The target was the host attachment protein from Pseudomonadota bacterium, possibly a single domain of it.

Target sequence: MKSPRTWIVIVDAHAARFFERLAPGSSVVERPELALTAPPRAPERGRAPRVQESVGPARHRIEARTPPRVAHERAFLEKVAQQLGSYAEADAFDQIIISAPARAAGLLKPALPRAVNAKLKDVWIKDLVHEGAPDIERRLNDR

Starting nanobody, numbered sequentially along the chain: QVQLQESGGGLVQPGGSLRLSCAASGTILEENVVGWYRQAPGKERELVASIIIIALINYAESVEGRFTISRDNVKNTLYLQMNSLKPEDTAMYYCRDFFDESWGQGTQVTVSS

This is the structural model for those sequences.
Amino acid sequence: MKSPRTWIVIVDAHAARFFERLAPGSSVVERPELALTAPPRAPERGRAPRVQESVGPARHRIEARTPPRVAHERAFLEKVAQQLGSYAEADAFDQIIISAPARAAGLLKPALPRAVNAKLKDVWIKDLVHEGAPDIERRLNDR
Amino acid sequence: QVQLQESGGGLVQPGGSLRLSCAASGTILEENVVGWYRQAPGKERELVASIIIIALINYAESVEGRFTISRDNVKNTLYLQMNSLKPEDTAMYYCRDFFDESWGQGTQVTVSS
């Protein structure tokens, strides 16, 4: 009977870092070759004007435009979700734990494909993007 | 539009070898998670082998040690080298780019005495 391979993916609006534990009790190892980084935002010349609008407000609310910063962050997190889906379907891991701050988690979780959700062991609502493997290992051991 | 074209199947005796090829267009296999599936009559498609990233390859337990997945990035082609073939390996074999949900027509592998 094989021990489950666990991936721990640390995500924020700008980066995703990947860690792996091949069996319970094993060390956590970072997989930097899997890391994803959001491209820099293009210089913003056409962003929405300042919020002072003199025309009827119902028109602006109907469009419900996503601010460019949020659209950029959403696009990155949707790409992370899609990539995680391909890894899950390719049987790269048996279980996955995802860590993200609340806002990034709110954008990421709805985008997660069914294949990822079927293997999702836990979600940590924390900003851990700068932590290393020993810290991640300690969190796994503390439960 | 992603197009995947499998070839290299055929009839082979038990213990024999075959090499399957998958030529891709509309995608760059080097950048993607890619793999091979197979479907025997009356069974569901099952994953046989995958390349998750350059250094991370996964095999189904039933084929490990006998099959080798590889990729030629210059030709944008995925391969499956199948050695020590058994009758239970008889199936239609499909390659897949895991970012795409379409399937090609596959290539038939038949292993019989």

All structures and outcomes described here were computed with a structural model and have not been verified by measurement.

In the first trial, Ala55Glu/Phe99Tyr left predicted affinity about level, so the parent sequence was kept. In CDR3, Phe99 had rested against the target's Gln82 and Ser86, whereas tyrosine hydrogen-bonded to target Gln83. In CDR2, Glu55 put a negative charge near target Glu33, where alanine had made no lasting contact. The hydrogen bond and the repulsion may have offset each other.

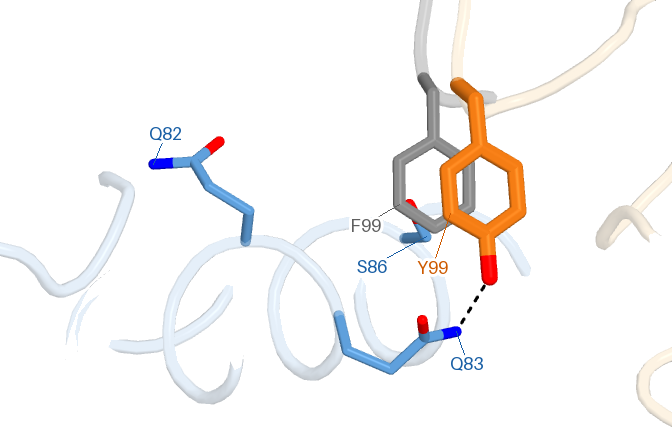
Phe99Tyr with target Gln82, Gln83 and Ser86, showing the old side chain in gray, the new one in orange and target residues in blue. Throughout, dashed lines are the polar contacts of just the one model drawn; the text goes by what most predictions agree on, which may be fewer bonds.

Leu56Ile, in CDR2, was predicted to be harmless but no improvement, and was not adopted. Leucine had only grazed the target's Trp7 and Arg31, while isoleucine lay against Arg31. Binder Ile54 gained contact with target Glu33, but the binder's Val33, Ile53 and Phe99 each lost some packing, suggesting an even exchange.

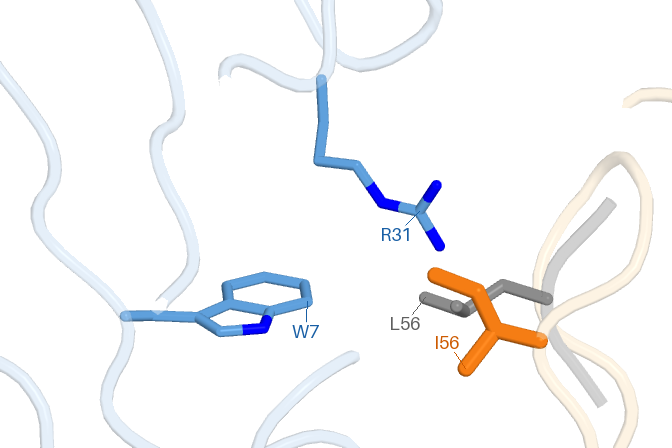
Leu56Ile beside target Trp7 and Arg31.

Ile54Arg was predicted to strengthen binding and entered the parent sequence. This CDR2 isoleucine had had no consistent partner, and arginine only brushed the target's Glu33. A positive charge near that acid may have helped, but no salt bridge was seen and the contacts explained little.

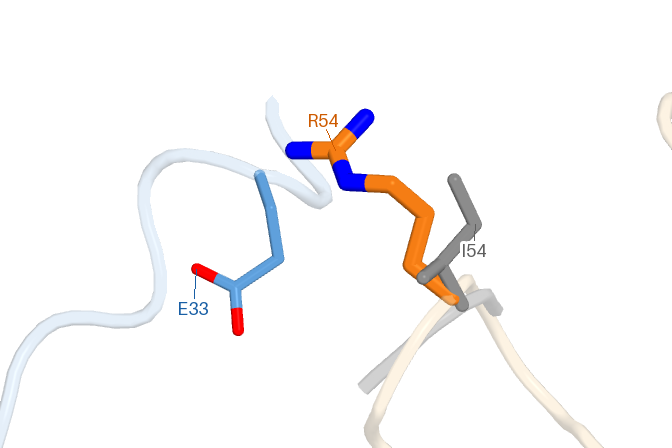
Ile54Arg near target Glu33.

With Ile52Leu, predicted affinity fell sharply, and the substitution was dropped. Ile52, in CDR2, had nestled against the target's helical Tyr87 and loop residue Ala92. The leucine variant could not be placed reliably on the target. Since the two side chains are isomers, shape probably mattered here beyond hydrophobicity.

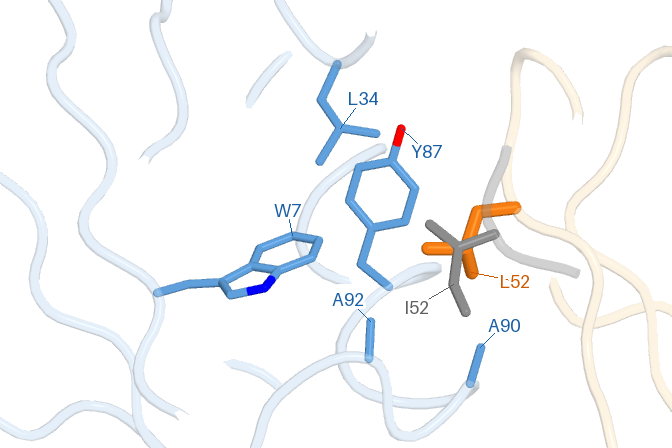
Ile52Leu among target Trp7, Leu34, Tyr87, Ala90 and Ala92.

The calculation favored Asn32Thr/Leu56Ile, and both substitutions were carried forward. Position 32, in CDR1, stayed clear of the target, while position 56 traded target Leu34 for Trp7. Binder Phe98 gained a backbone hydrogen bond to target Ser86, and binder Phe99 reached target Tyr87, although the binder's Val33 and Ile53 lost some packing. Leu56Ile alone had been neutral on an earlier parent sequence, so neither substitution could be credited separately.

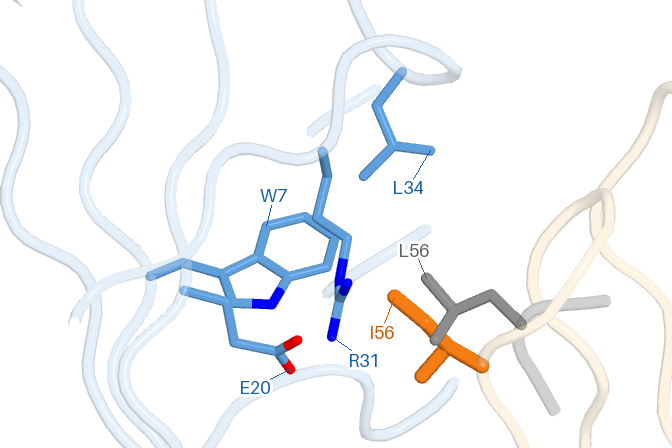
Leu56Ile with target Trp7, Glu20, Arg31 and Leu34.

Ile52Arg was predicted to be very harmful and was discarded. Isoleucine had sat among the target's Tyr87, Ala90 and Ala92, and with arginine the model found no dependable binding arrangement. A long, charged side chain presumably suited this compact, nonpolar patch poorly.

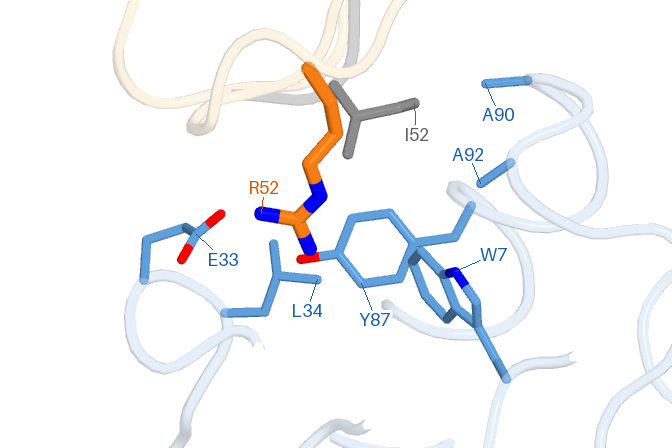
Ile52Arg laid onto the earlier design's pose, with target Trp7, Leu34, Tyr87, Ala90 and Ala92.

Val33Ser/Ser50Asp was predicted to bind far more weakly, leaving the parent sequence unchanged. Val33, in CDR1, had leaned on target Tyr87, and Ser50, in CDR2, had hydrogen-bonded to the backbone of target Ala90. The variant's position on the target was uncertain. Lost nonpolar packing, an acid near the target's Asp91, or both could have been responsible.

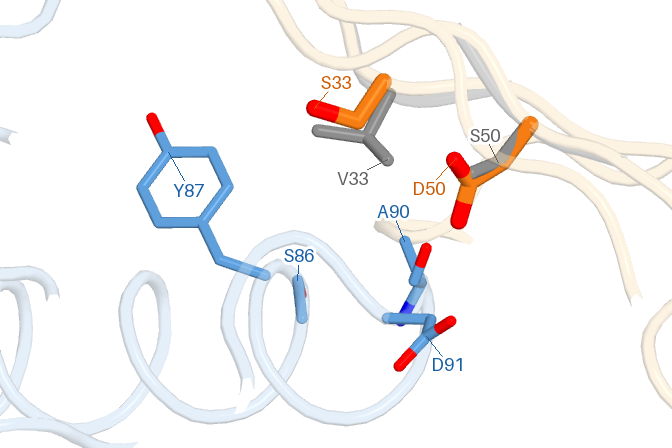
Val33Ser/Ser50Asp laid onto the earlier design's pose, with target Ser86, Tyr87, Ala90 and Asp91.

Ser50Leu/Arg96Asp was strongly disfavored by the calculation and was set aside. No reliable complex emerged. Leucine lacked the hydroxyl for the hydrogen bond to target Ala90, and aspartate reversed the charge of CDR3's Arg96, which had formed a salt bridge with target Glu89. Either change could have accounted for the result.

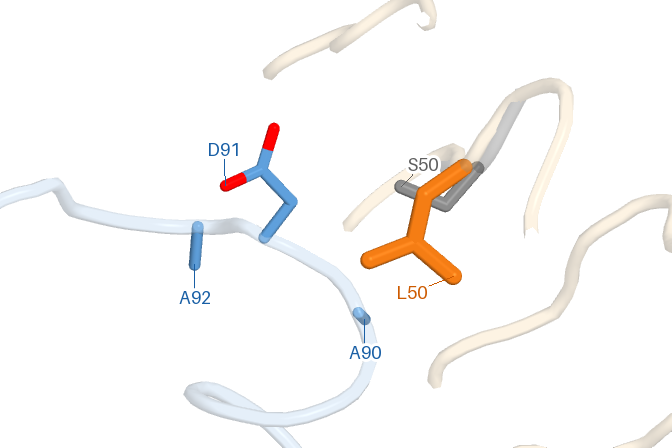
Ser50Leu laid onto the earlier design's pose, with target Ala90, Asp91 and Ala92.

Predicted affinity rose with Asn58Arg, which joined the parent sequence. Asn58, in CDR2, had hydrogen-bonded to the target's Arg5. Arginine reached Glu20 on a target strand to form a salt bridge, hydrogen-bonded to the backbone of target Ala92, and lay against both Ala92 and Arg5. These gains apparently outweighed bringing a positive charge close to Arg5.

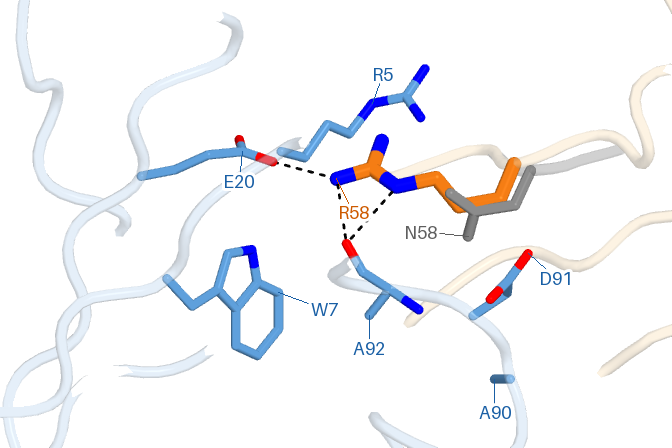
Asn58Arg with target Arg5, Trp7, Glu20, Asp91 and Ala92.

Ile52Leu, tried on this parent sequence, was predicted to weaken binding and was not kept. This time the complex could be modelled: leucine retained the target's Tyr87 and Ala92 and touched Trp7, but lost Ala90. Isoleucine's branching close to the backbone seemed the better fit.

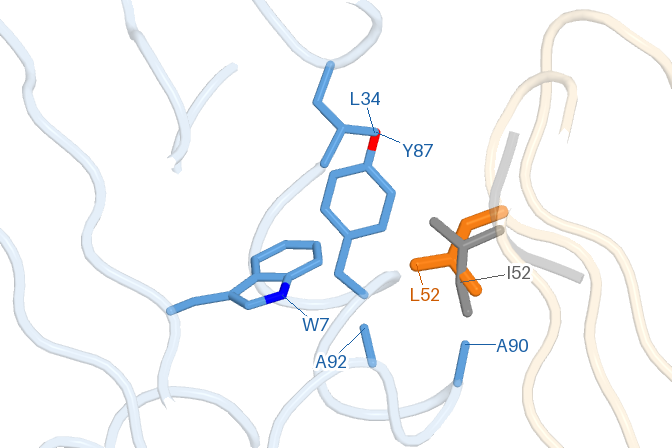
Ile52Leu with target Trp7, Tyr87, Ala90 and Ala92.

Arg58Lys lowered predicted affinity steeply, so arginine stayed. Lysine rested on target Asp91 and remained near the like charge of target Arg5, but lost the salt bridge to Glu20 and the hydrogen bond to Ala92. New packing between binder Ile56 and target Arg31 did not compensate. Positive charge alone appeared insufficient without arginine's reach and its broad, hydrogen-bonding guanidinium group.

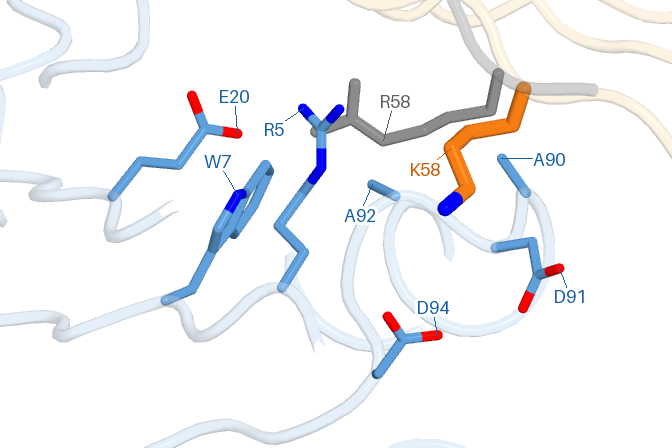
Arg58Lys with target Arg5, Glu20, Asp91, Ala92 and Asp94.

Ile53Leu made little difference to predicted binding, and the parent sequence stood. Both side chains at this CDR2 position touched the target's helical Leu34, suggesting a hydrophobic contact less sensitive to shape than the one at binder position 52.

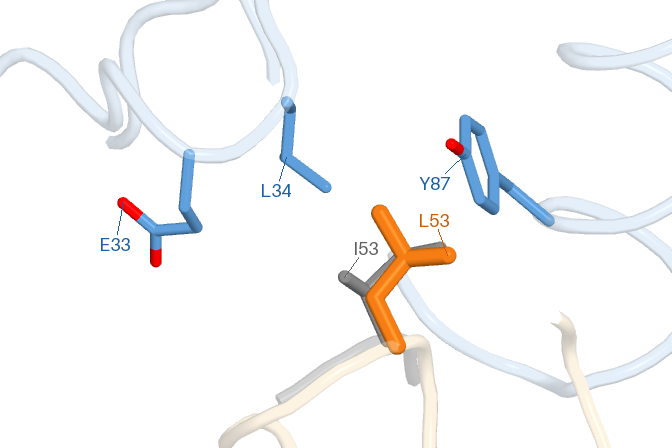
Ile53Leu beside target Glu33, Leu34 and Tyr87.

Tyr59Thr was likewise predicted to be neutral and was not taken up. Neither residue at this CDR2 position engaged the target consistently, which probably explained the tolerance. Binder Ile52 lost its contact with target Ala90 at no evident cost.

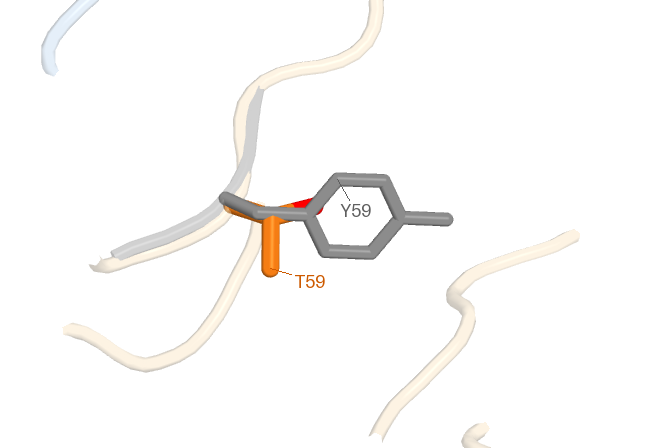
Tyr59Thr, with no target residue close enough to be drawn.

Ser50Asp on its own was predicted to weaken binding severely and was rejected. The model could no longer settle on a complex. Serine's hydroxyl could donate a hydrogen bond to the backbone of target Ala90, whereas the larger, ionized aspartate could not. This substitution may therefore have sufficed to explain the earlier Val33Ser/Ser50Asp result.

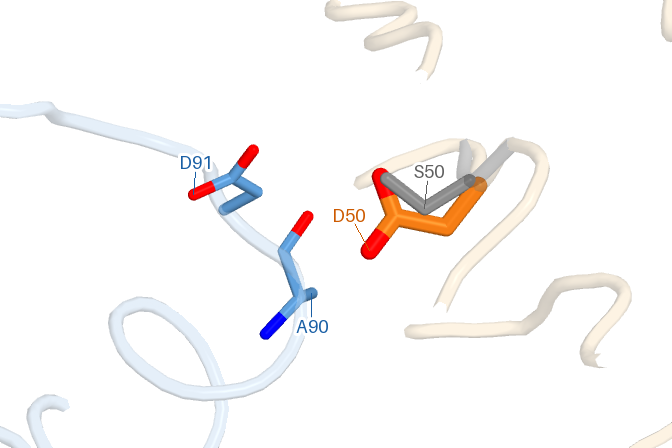
Ser50Asp laid onto the earlier design's pose, with target Ala90 and Asp91.

The calculation also heavily disfavored Ser50Gln, and serine was retained. Glutamine is uncharged and can donate hydrogen bonds, yet it gave no trustworthy placement either. Taken with the aspartate and leucine variants, this suggested that only a small side chain fitted against target Ala90.

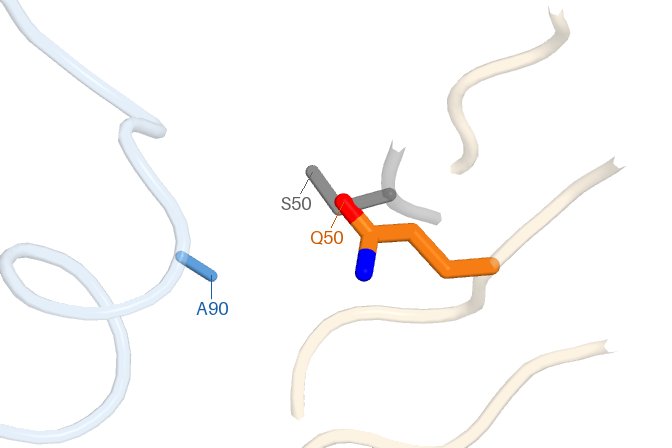
Ser50Gln next to target Ala90.

Ile56Tyr/Asp100Ala was predicted to bind more tightly and became the parent sequence. Ile56 had touched target Leu34, whereas tyrosine packed against the target's Arg5 and Ala92 and hydrogen-bonded to Trp7 and the Ala92 backbone. Binder Arg58 gave up its Glu20 salt bridge and Arg5 packing for a salt bridge and backbone hydrogen bond with target Asp91. Target Ala90 gained packing from binder Ser50 and lost it from Ile52. Position 100, in CDR3, made no stable contact either way. The tyrosine offered a plausible explanation, but removing an acid near a target surface rich in acids could also have contributed.

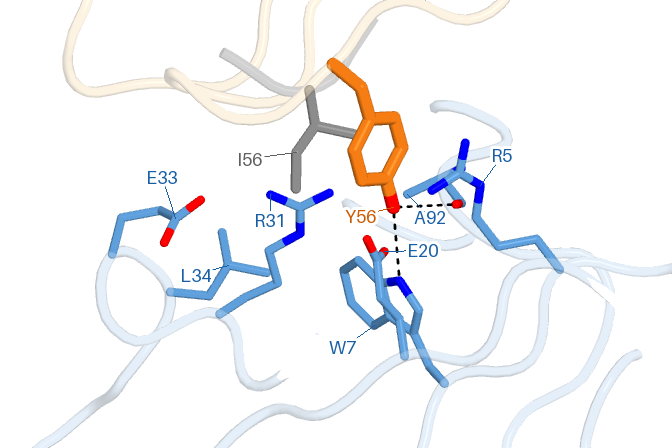
Ile56Tyr with target Arg5, Trp7, Glu20, Leu34 and Ala92.

For Ile52Trp/Ala55Asp, predicted affinity dropped a long way, and neither substitution was kept. The binding arrangement became uncertain. Tryptophan may have been too bulky for isoleucine's place against target Tyr87 and Ala92, and aspartate may have been repelled by target Glu33, which Ala55 had skimmed along with target Arg31. The two effects were not separated.

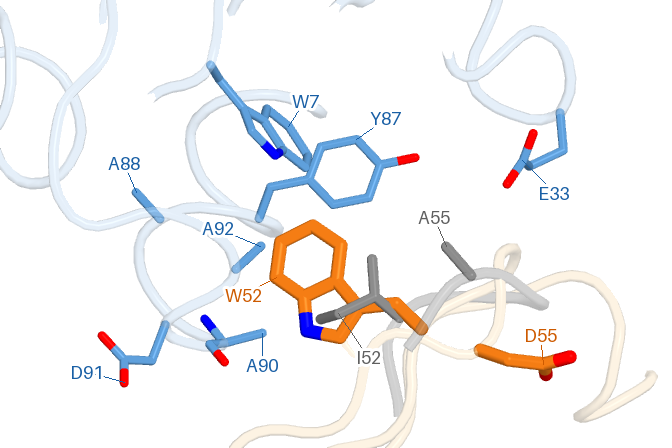
Ile52Trp/Ala55Asp laid onto the earlier design's pose, with target Trp7, Glu33, Tyr87 and Ala92.

Phe98Leu, in CDR3, was predicted to be harmful, so phenylalanine remained. Leucine preserved the backbone hydrogen bond to target Ser86 and the packing on target Glu89 and Ala90, and added packing on Ser86. Binder Tyr37 even gained a hydrogen bond to the Glu89 backbone. The contacts did not explain the decline, though a flat ring may have covered the helix better.

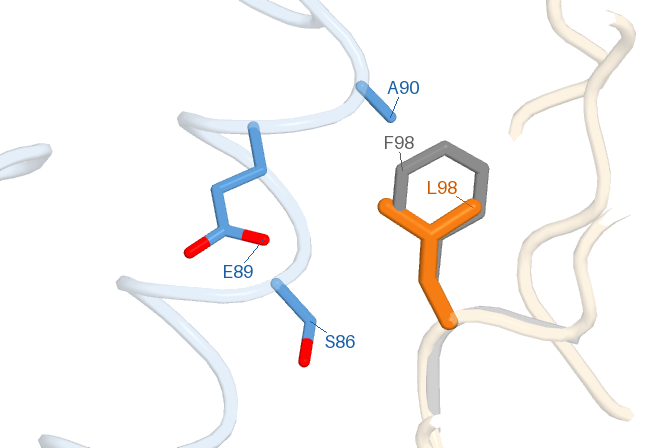
Phe98Leu against target Ser86, Glu89 and Ala90.

The best design overall carried Asn32Thr/Ile54Arg/Leu56Tyr/Asn58Arg/Asp100Ala. It was predicted to bind far more tightly than the starting nanobody, and its interface was modelled with confidence.

Final sequence: QVQLQESGGGLVQPGGSLRLSCAASGTILEETVVGWYRQAPGKERELVASIIIRAYIRYAESVEGRFTISRDNVKNTLYLQMNSLKPEDTAMYYCRDFFAESWGQGTQVTVSS

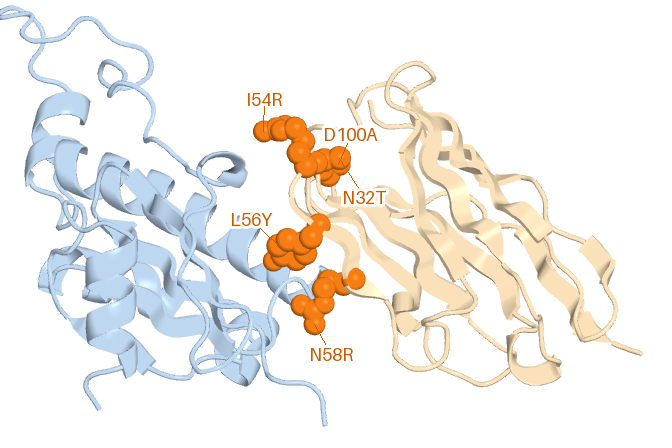
The whole final complex, with the target in pale blue, the binder in pale orange and side chains that differ from the start as orange spheres.

Overall, the predictions favored a binder that gripped the target's helix from Gln83 to Ala90 and the loop after it. At the center they favored a small hydrogen-bond donor, Ser50, against target Ala90, and the branched, nonpolar Ile52 against target Tyr87 and Ala92. Along the helix, Phe98 was preferred to leucine, the binder's Val33 and Phe99 packed on target Tyr87, and Arg96 paired with target Glu89. Framework Leu47 covered the target's Ala90 and Asp91, and framework Glu64 paired with target Lys2, though neither was varied.

The favored designs also had Tyr56 reaching the target's Arg5, Trp7 and Ala92, Arg54 near target Glu33, and Arg58, which ended up salt-bridged to the target's Asp91 and Asp94. Binder position 53 accepted isoleucine or leucine, and position 59 tolerated threonine. The predictions argued against larger or acidic residues at binder position 50, any of the tested replacements for Ile52, and lysine at position 58. Acids at binder positions 55 and 96 faced like charges on the target and appeared in no favored design, but were only tested alongside other substitutions.